Editing a minibinder against a thioredoxin family protein

The target was a thioredoxin family protein from Sulfuricella sp.

Target sequence: MPFHLQVISQQPPGGRCTLYARYAAELSSCFGAALDIVYTDCRDAHGAGFPSLLLNGMALQPGDGVILSPHDLVTALAGFNPAPDLLQRLQTIEDKLLQEA

Starting binder sequence: MSKYTRKALIMLGKRVEEAGNLPAIEKRFRRLARNAKRMSDEEVLREIKLIAHGLGYKSVEELLN

Modelled complex:
């Protein structure tokens, strides 16, 4: 089943926006999903911050309310028949970005 | 805990307080602060970075400045 990913990022991106863009690129590659990254200067007008990662138009919510994790992403994508190694691939992305942070 | 990590943890606490009205971030920070002495330096720094990213920082260096 095809799906669409969108990342809404501030310009310049902060740490959360950068991480979400890297996750989204990996997910797009893994599933063949369309990906659109929107860079904007404006915060969400209703705002508790950016809705940073959307799956078919729905903002994914971090389980702890702070930052999306690889587990959050695998849970959200469970219905799209993810490959068995998806969690490990997303954890590698998180680890590499945090190593640089 | 290293001197660097202690400085980062203290500054993270100041940034969380300055942001205000972010109960999920506040909860995660308080848990980190409670548990830090039972964690390795690397584990503490990893949590600092995740919370800092939640606040919009790109790095520990940005957090400290």
């Amino acid at each position: 089943m095809p799906f669409h990913l969108q990342v809404i990022s501030q310009q310049p991106p902060g740490g959360r926006c950068t991480l979400y863009a890297r996750y989204a690129a990996e997910l797009s590659s893994c599933f063949g999903a369309a990906l659109d990254i929107v860079y904007t200067d404006c915060r969400d007008a209703h705002g508790a911050g950016f809705p940073s990662l959307l799956l078919n138009g729905m903002a994914l919510q971090p389980g702890d309310g702070v930052i999306l994790s690889p587990h959050d992403l695998v849970t959200a994508l469970a219905g799209f028949n993810p490959a068995p190694d998806l969690l490990q691939r997303l954890q590698t992305i998180e680890d590499k970005l945090l190593q640089e942070a | 805990m290293s001197k660097y990590t202690r400085k980062a943890l203290i500054m993270l606490g100041k940034r969380v307080e300055e942001a205000g009205n972010l109960p999920a971030i506040e909860k995660r920070f308080r848990r980190l602060a409670r548990n830090a002495k039972r964690m390795s330096d690397e584990e503490v720094l990893r949590e600092i970075k995740l919370i800092a990213h939640g606040l919009g920082y790109k790095s520990v260096e940005e957090l400290l400045n």

Every structure and every change in binding described here came from computational prediction, and none was measured.

1. The first mutant changed binder leucine 50 to isoleucine and scored far below the parent sequence, meaning the best design so far. Leu50, in helix 3, had rested against target Leu98, whereas the mutant could not be placed reliably on the target. Isoleucine is just as hydrophobic but branches closer to the backbone, so shape may have been the problem.

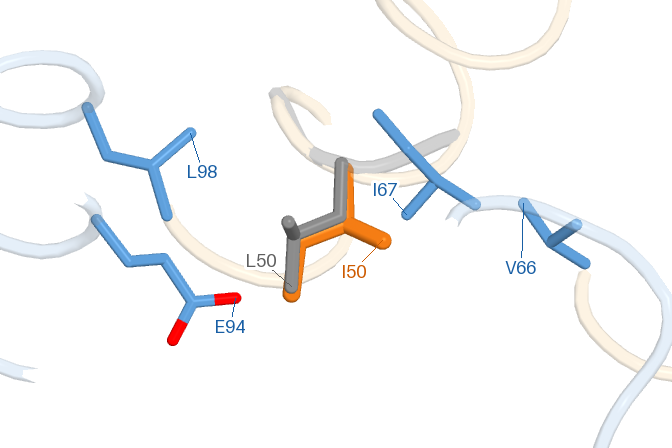
Leucine 50 to isoleucine, with the old side chain in gray, the new one in orange, and target Val66, Ile67, Glu94 and Leu98 in blue. Dashes in these pictures mark polar contacts in a single prediction; the text counts only contacts that most of the models share.

2. Changing arginine 46 to glutamine in the binder's helix 3 was predicted to be very harmful. Arg46 had formed salt bridges with target Glu94 and Asp95 and leaned on target Leu98. With glutamine, no dependable binding mode emerged, plausibly because a shorter, neutral side chain cannot offer those acids a complementary charge.

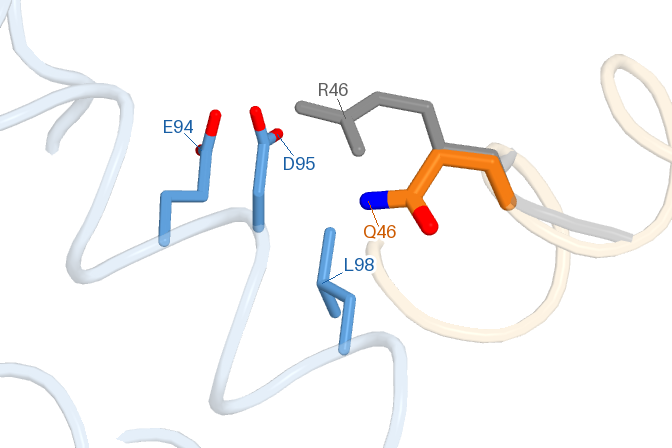
Arginine 46 to glutamine, overlaid on the parent's pose beside target Glu94, Asp95 and Leu98.

3. The binder edit leucine 50 to phenylalanine scored far below the parent sequence. The position of the whole binder became uncertain, so nothing could be said about whether the ring reached Leu50's partner, target Leu98. Together with the isoleucine result, this suggested that hydrophobicity alone was not enough here.

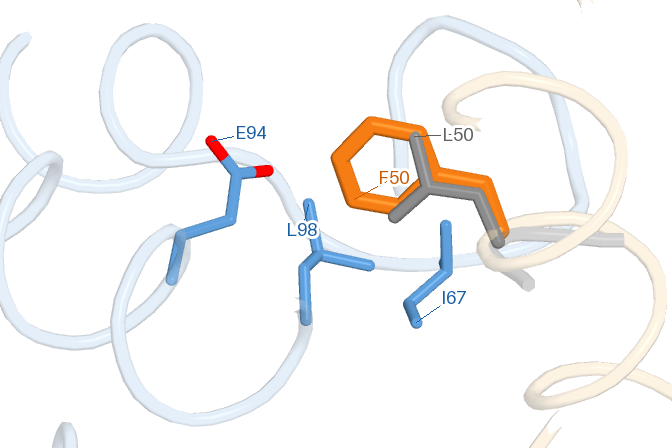
Leucine 50 to phenylalanine, near target Ile67, Glu94 and Leu98.

4. Two binder edits, arginine 28 to lysine and leucine 50 to isoleucine, were together predicted to be very harmful. Arg28, in helix 2, had made a salt bridge with target Asp64 and touched target Val66, while Leu50 had met target Leu98. The mutant gave no trustworthy complex. Since the isoleucine edit had been damaging by itself, the effect of lysine remained unknown.

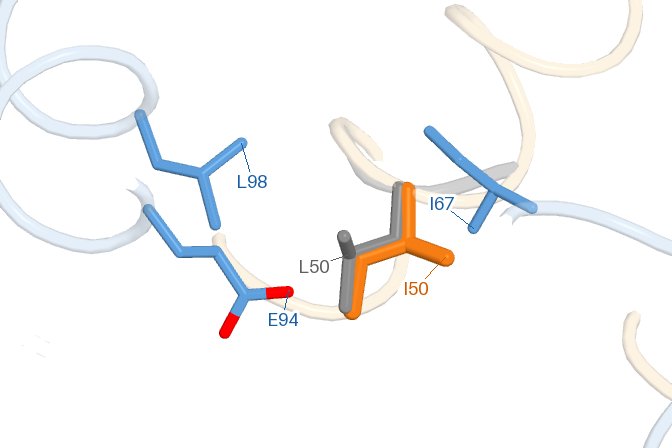
Leucine 50 to isoleucine in the double mutant, superimposed on the parent's pose with target Ile67, Glu94 and Leu98.

5. Changing glycine 54 to alanine in the binder's helix 3 was predicted to be helpful. Gly54 had only grazed target Arg16 and Val66, but Ala54 settled against Val66 and hydrogen bonded to Arg16 through its own backbone. The methyl group may have filled a small gap, and alanine also tends to steady a helix better than glycine. This mutant became the parent sequence.

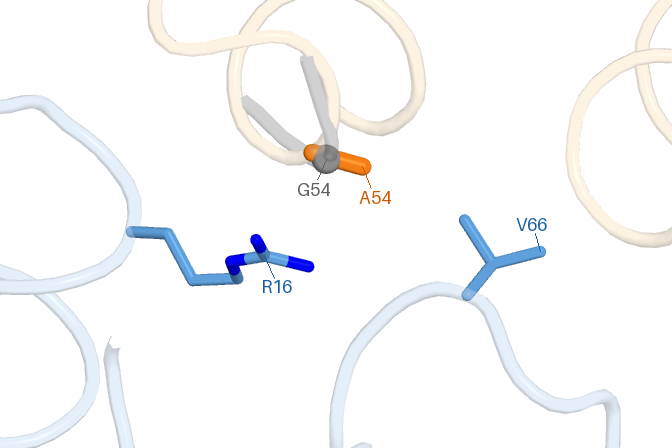
Glycine 54 to alanine, next to target Arg16 and Val66.

6. With alanine 24 to lysine in helix 2, the binder scored below the new parent sequence. Both residues lay against target Gly65, and binder His53 even gained a backbone hydrogen bond with target Arg16, so the contacts did not explain the drop. Perhaps a long, charged chain was poorly suited to sitting so near the target's backbone.

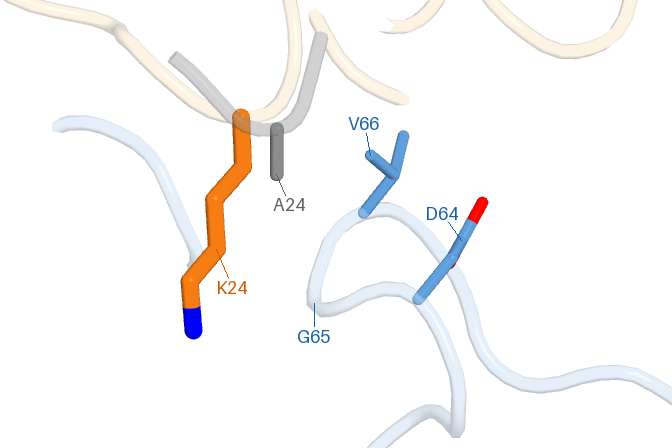
Alanine 24 to lysine, beside target Asp64, Gly65 and Val66.

7. Tyrosine 57 to phenylalanine, in the binder loop after helix 3, was predicted to be harmless but brought no gain and was not kept. Tyr57 had shared a backbone hydrogen bond with target Gly15 in the starting design, but in the parent sequence it only brushed that residue, as did Phe57. The hydroxyl group appeared to contribute little.

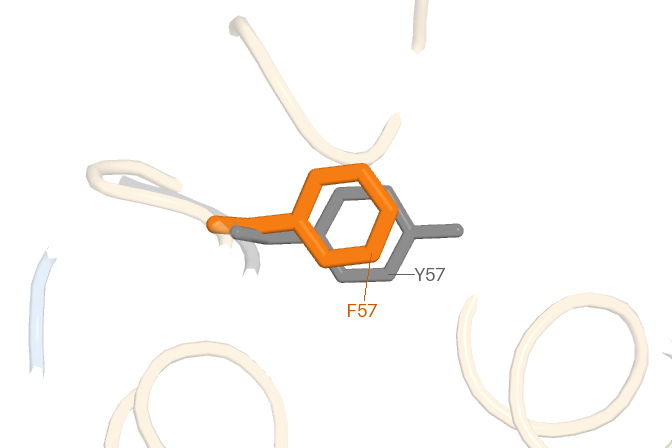
Tyrosine 57 to phenylalanine, with no target residue near enough to be drawn.

8. A mutant combining isoleucine 25 to valine with arginine 31 to alanine, both in the binder's helix 2, scored far below the parent sequence. Ile25 had sat against target Val66, while Arg31 had no consistent partner on the target. The mutant's placement was unresolved. Trimming the hydrophobic contact was a plausible cause, but the two edits were not tested separately.

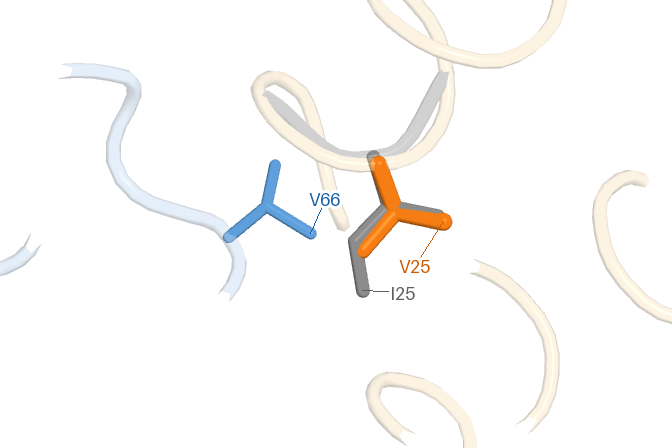
Isoleucine 25 to valine, overlaid on the parent's pose next to target Val66.

9. Changing binder isoleucine 25 to arginine was predicted to be strongly harmful. In place of the nonpolar pairing between Ile25 and target Val66, the model found no convincing way to dock the binder. Target Asp64 was nearby, but a possible charge partner apparently could not make up for losing a well-fitted hydrophobic side chain.

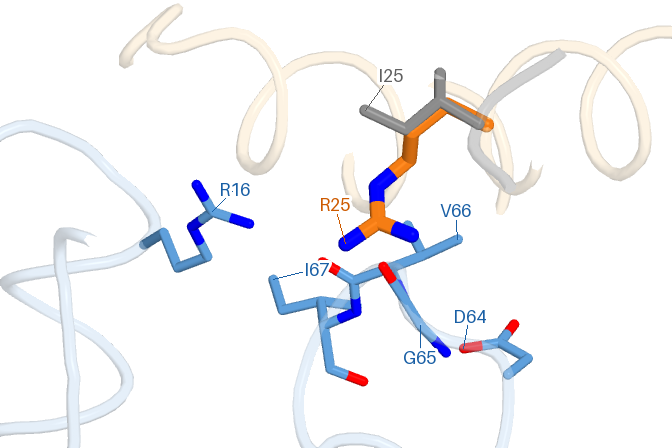
Isoleucine 25 to arginine, set on the parent's pose among target Arg16, Asp64, Gly65, Val66 and Ile67.

10. Arginine 46 to asparagine left the binder scoring far below the parent sequence. Arg46 had engaged target Glu94, Asp95 and Leu98, and without it the complex was again poorly defined. Both neutral amides had now fared badly, which suggested that hydrogen bonding ability could not replace arginine's charge and reach.

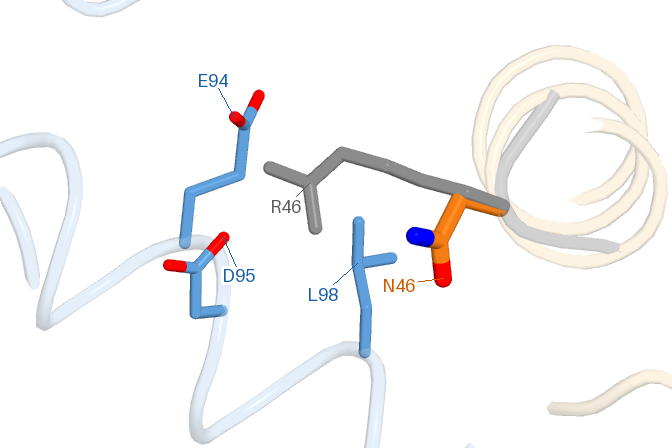
Arginine 46 to asparagine, superimposed on the parent's pose near target Glu94, Asp95 and Leu98.

11. The binder loop edit lysine 58 to leucine scored about level with the parent sequence and was not carried forward. Leu58 lay against target Gly14 just as Lys58 had. That contact did not seem to need a positive charge, as might be expected opposite a glycine.

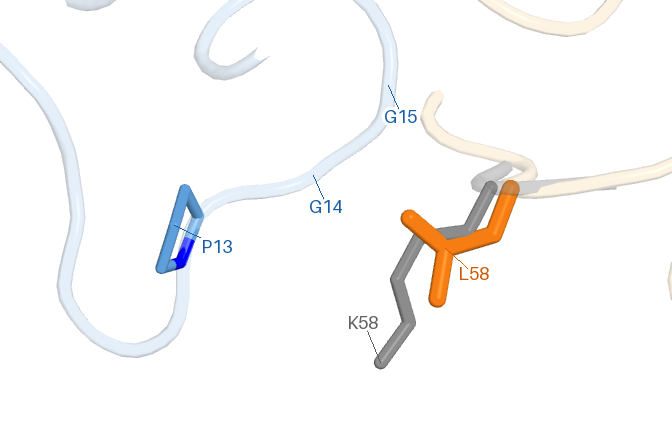
Lysine 58 to leucine, alongside target Pro13, Gly14 and Gly15.

12. Pairing leucine 50 to glutamate with glutamate 61 to alanine in the binder was predicted to be very harmful. Leu50 had contacted target Leu98, whereas Glu61, in helix 4, had scarcely reached target Ala101. No reliable arrangement was found for the mutant. An acid facing a leucine and close to target Glu94 was the likelier culprit, although the second edit could have contributed.

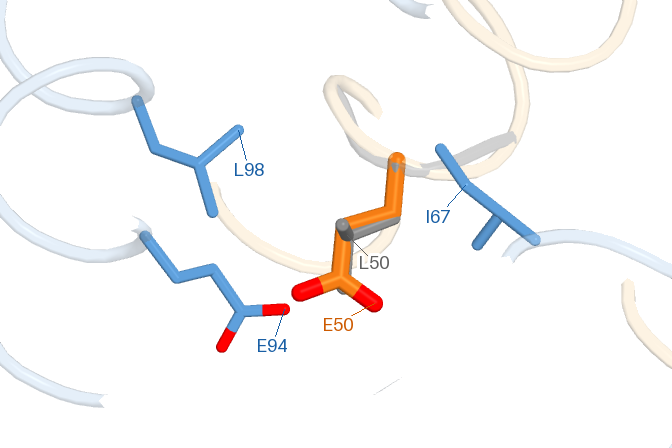
Leucine 50 to glutamate, overlaid on the parent's pose with target Ile67, Glu94 and Leu98.

13. On its own, binder arginine 28 to alanine scored far below the parent sequence. The edit removed the side chain that had paired with target Asp64 and lain along target Val66, and the binder no longer had a clear docking position. Arg28 was probably an anchor, although its charge and its packing were removed together and could not be weighed separately.

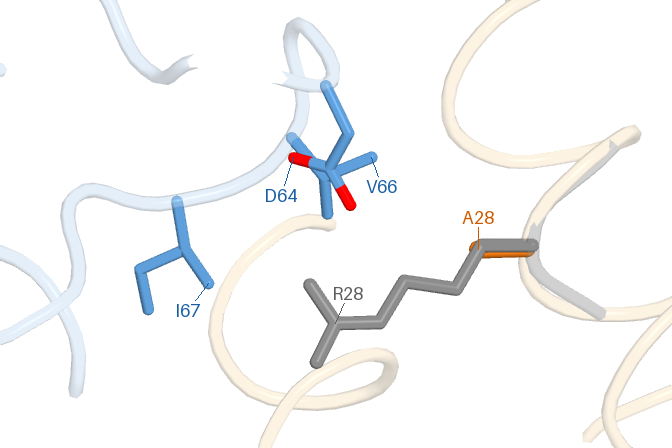
Arginine 28 to alanine, placed on the parent's pose beside target Asp64, Val66 and Ile67.

14. The binder edits alanine 52 to methionine, in helix 3, and serine 59 to threonine, in the following loop, were jointly predicted to be helpful. Ala52 had made no lasting contact, but Met52 reached target Ala101, and Thr59 kept the contact Ser59 had with that same residue. Binder His53 also gained a backbone hydrogen bond with target Arg16. More nonpolar surface around Ala101 may have helped, though neither edit could be credited alone. Both entered the parent sequence.

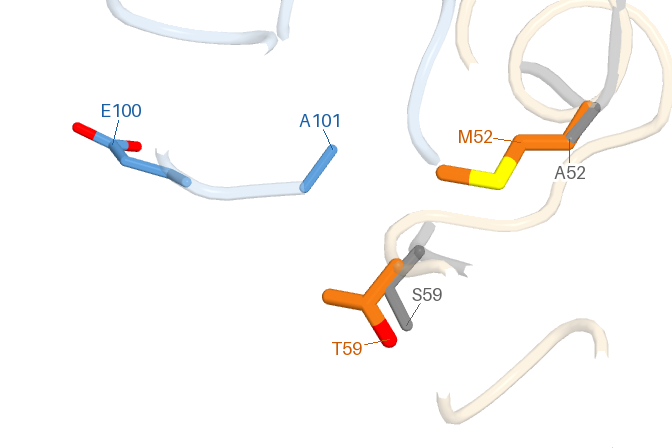
Serine 59 to threonine and alanine 52 to methionine, near target Glu100 and Ala101.

15. Changing binder alanine 24 to tyrosine was predicted to be harmful. Tyr24 touched target Gly65 as Ala24 had, so no lost contact accounted for the result. Lysine had also lowered the score here, which pointed to size as a possible shared cause.

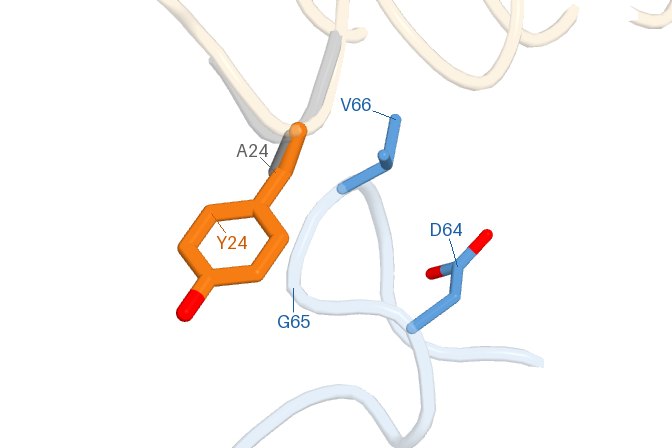
Alanine 24 to tyrosine, beside target Asp64, Gly65 and Val66.

16. Lysine 58 to arginine in the binder loop was predicted to be neutral, and lysine stayed. Arg58 preserved the contact with target Gly14 and added no other. With lysine, leucine and arginine all scoring alike, this position looked tolerant of quite different chemistry.

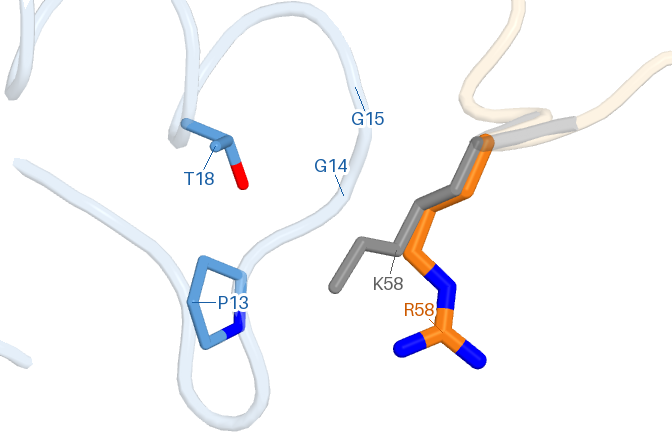
Lysine 58 to arginine, with target Pro13, Gly14, Gly15 and Thr18.

17. The mutant carrying histidine 53 to phenylalanine in the binder's helix 3 scored above the parent sequence. His53 had touched target Gly15 and Leu97 and shared a backbone hydrogen bond with target Arg16. Phe53 kept these and also reached target Ile67, Leu98 and Ala101, although binder Ala54 lost its contact with target Val66. The larger, nonpolar ring probably suited this hydrophobic patch better than the polar imidazole. The edit was carried forward.

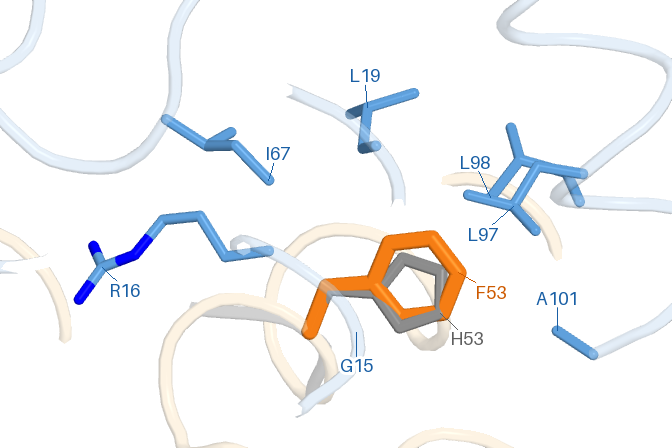
Histidine 53 to phenylalanine, among target Gly15, Arg16, Leu19, Ile67, Leu97, Leu98 and Ala101.

18. Binder alanine 54 to leucine was predicted to be very harmful. Leu54 pressed against target Arg16 and Val66 but lacked Ala54's backbone hydrogen bond to Arg16. Binder Met52 regained a contact with target Ala101 that had lapsed in the parent sequence. In helix 2, however, binder Ala24 lost its packing against target Gly65, and binder Ile25 and Arg28 lost theirs against target Val66. The bulkier side chain seemed to wedge that helix away from the target loop.

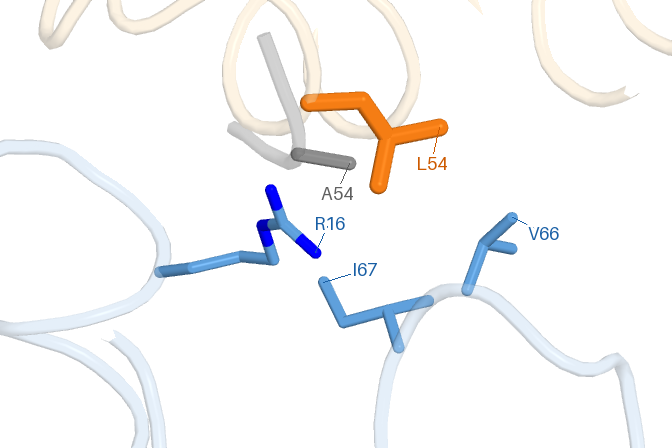
Alanine 54 to leucine, next to target Arg16, Val66 and Ile67.

19. With alanine 24 to proline, the binder scored about the same as the parent sequence, so alanine was retained. Pro24 maintained the contact with target Gly65. Proline often disrupts helices, but its compactness may explain why it was tolerated where lysine and tyrosine were not.

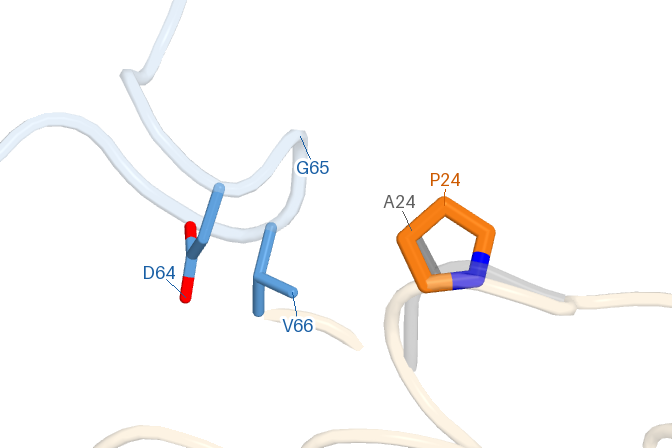
Alanine 24 to proline, beside target Asp64, Gly65 and Val66.

The best design was mutant 17, which carried glycine 54 to alanine, alanine 52 to methionine, serine 59 to threonine and histidine 53 to phenylalanine. It scored far above the starting design, and its interface was predicted with confidence.

Final binder sequence: MSKYTRKALIMLGKRVEEAGNLPAIEKRFRRLARNAKRMSDEEVLREIKLIMFALGYKTVEELLN

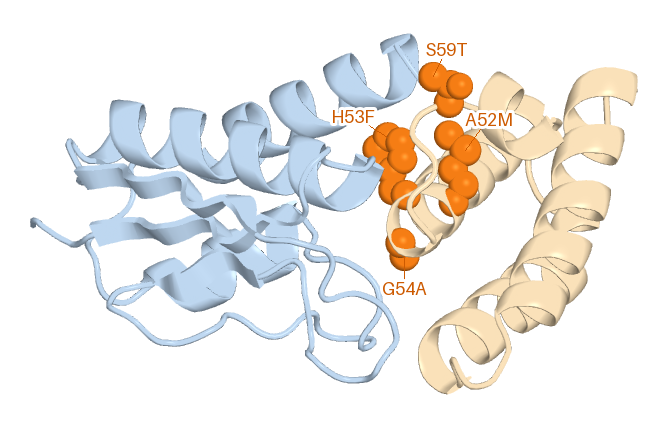
The whole final complex, with the target in pale blue, the binder in pale orange and the side chains that differ from the start as orange spheres.

Against this target, the predictions favored a closely fitted hydrophobic center supported by salt bridges. The center was binder Ile25 on target Val66, binder Leu50 on target Leu98, and a nonpolar aromatic ring at binder position 53 against target Ile67, Leu97 and Leu98. The salt bridges came from binder Arg28, facing target Asp64, and binder Arg46, facing target Glu94 and Asp95. Binder Lys49 also hydrogen bonded to the backbone of target Leu98, but was never varied.

Elsewhere on the binder, the predictions preferred alanine at 54 and a compact residue at 24. They favored Met52 and Thr59 as a pair, although only Thr59 held a steady target contact in the final design, and they were indifferent to the edits tried at 57 and 58. They argued against bulk at 24 or 54, shorter neutral residues at 28 or 46, and charge at 25 and probably at 50, where even isoleucine and phenylalanine were poor substitutes for leucine.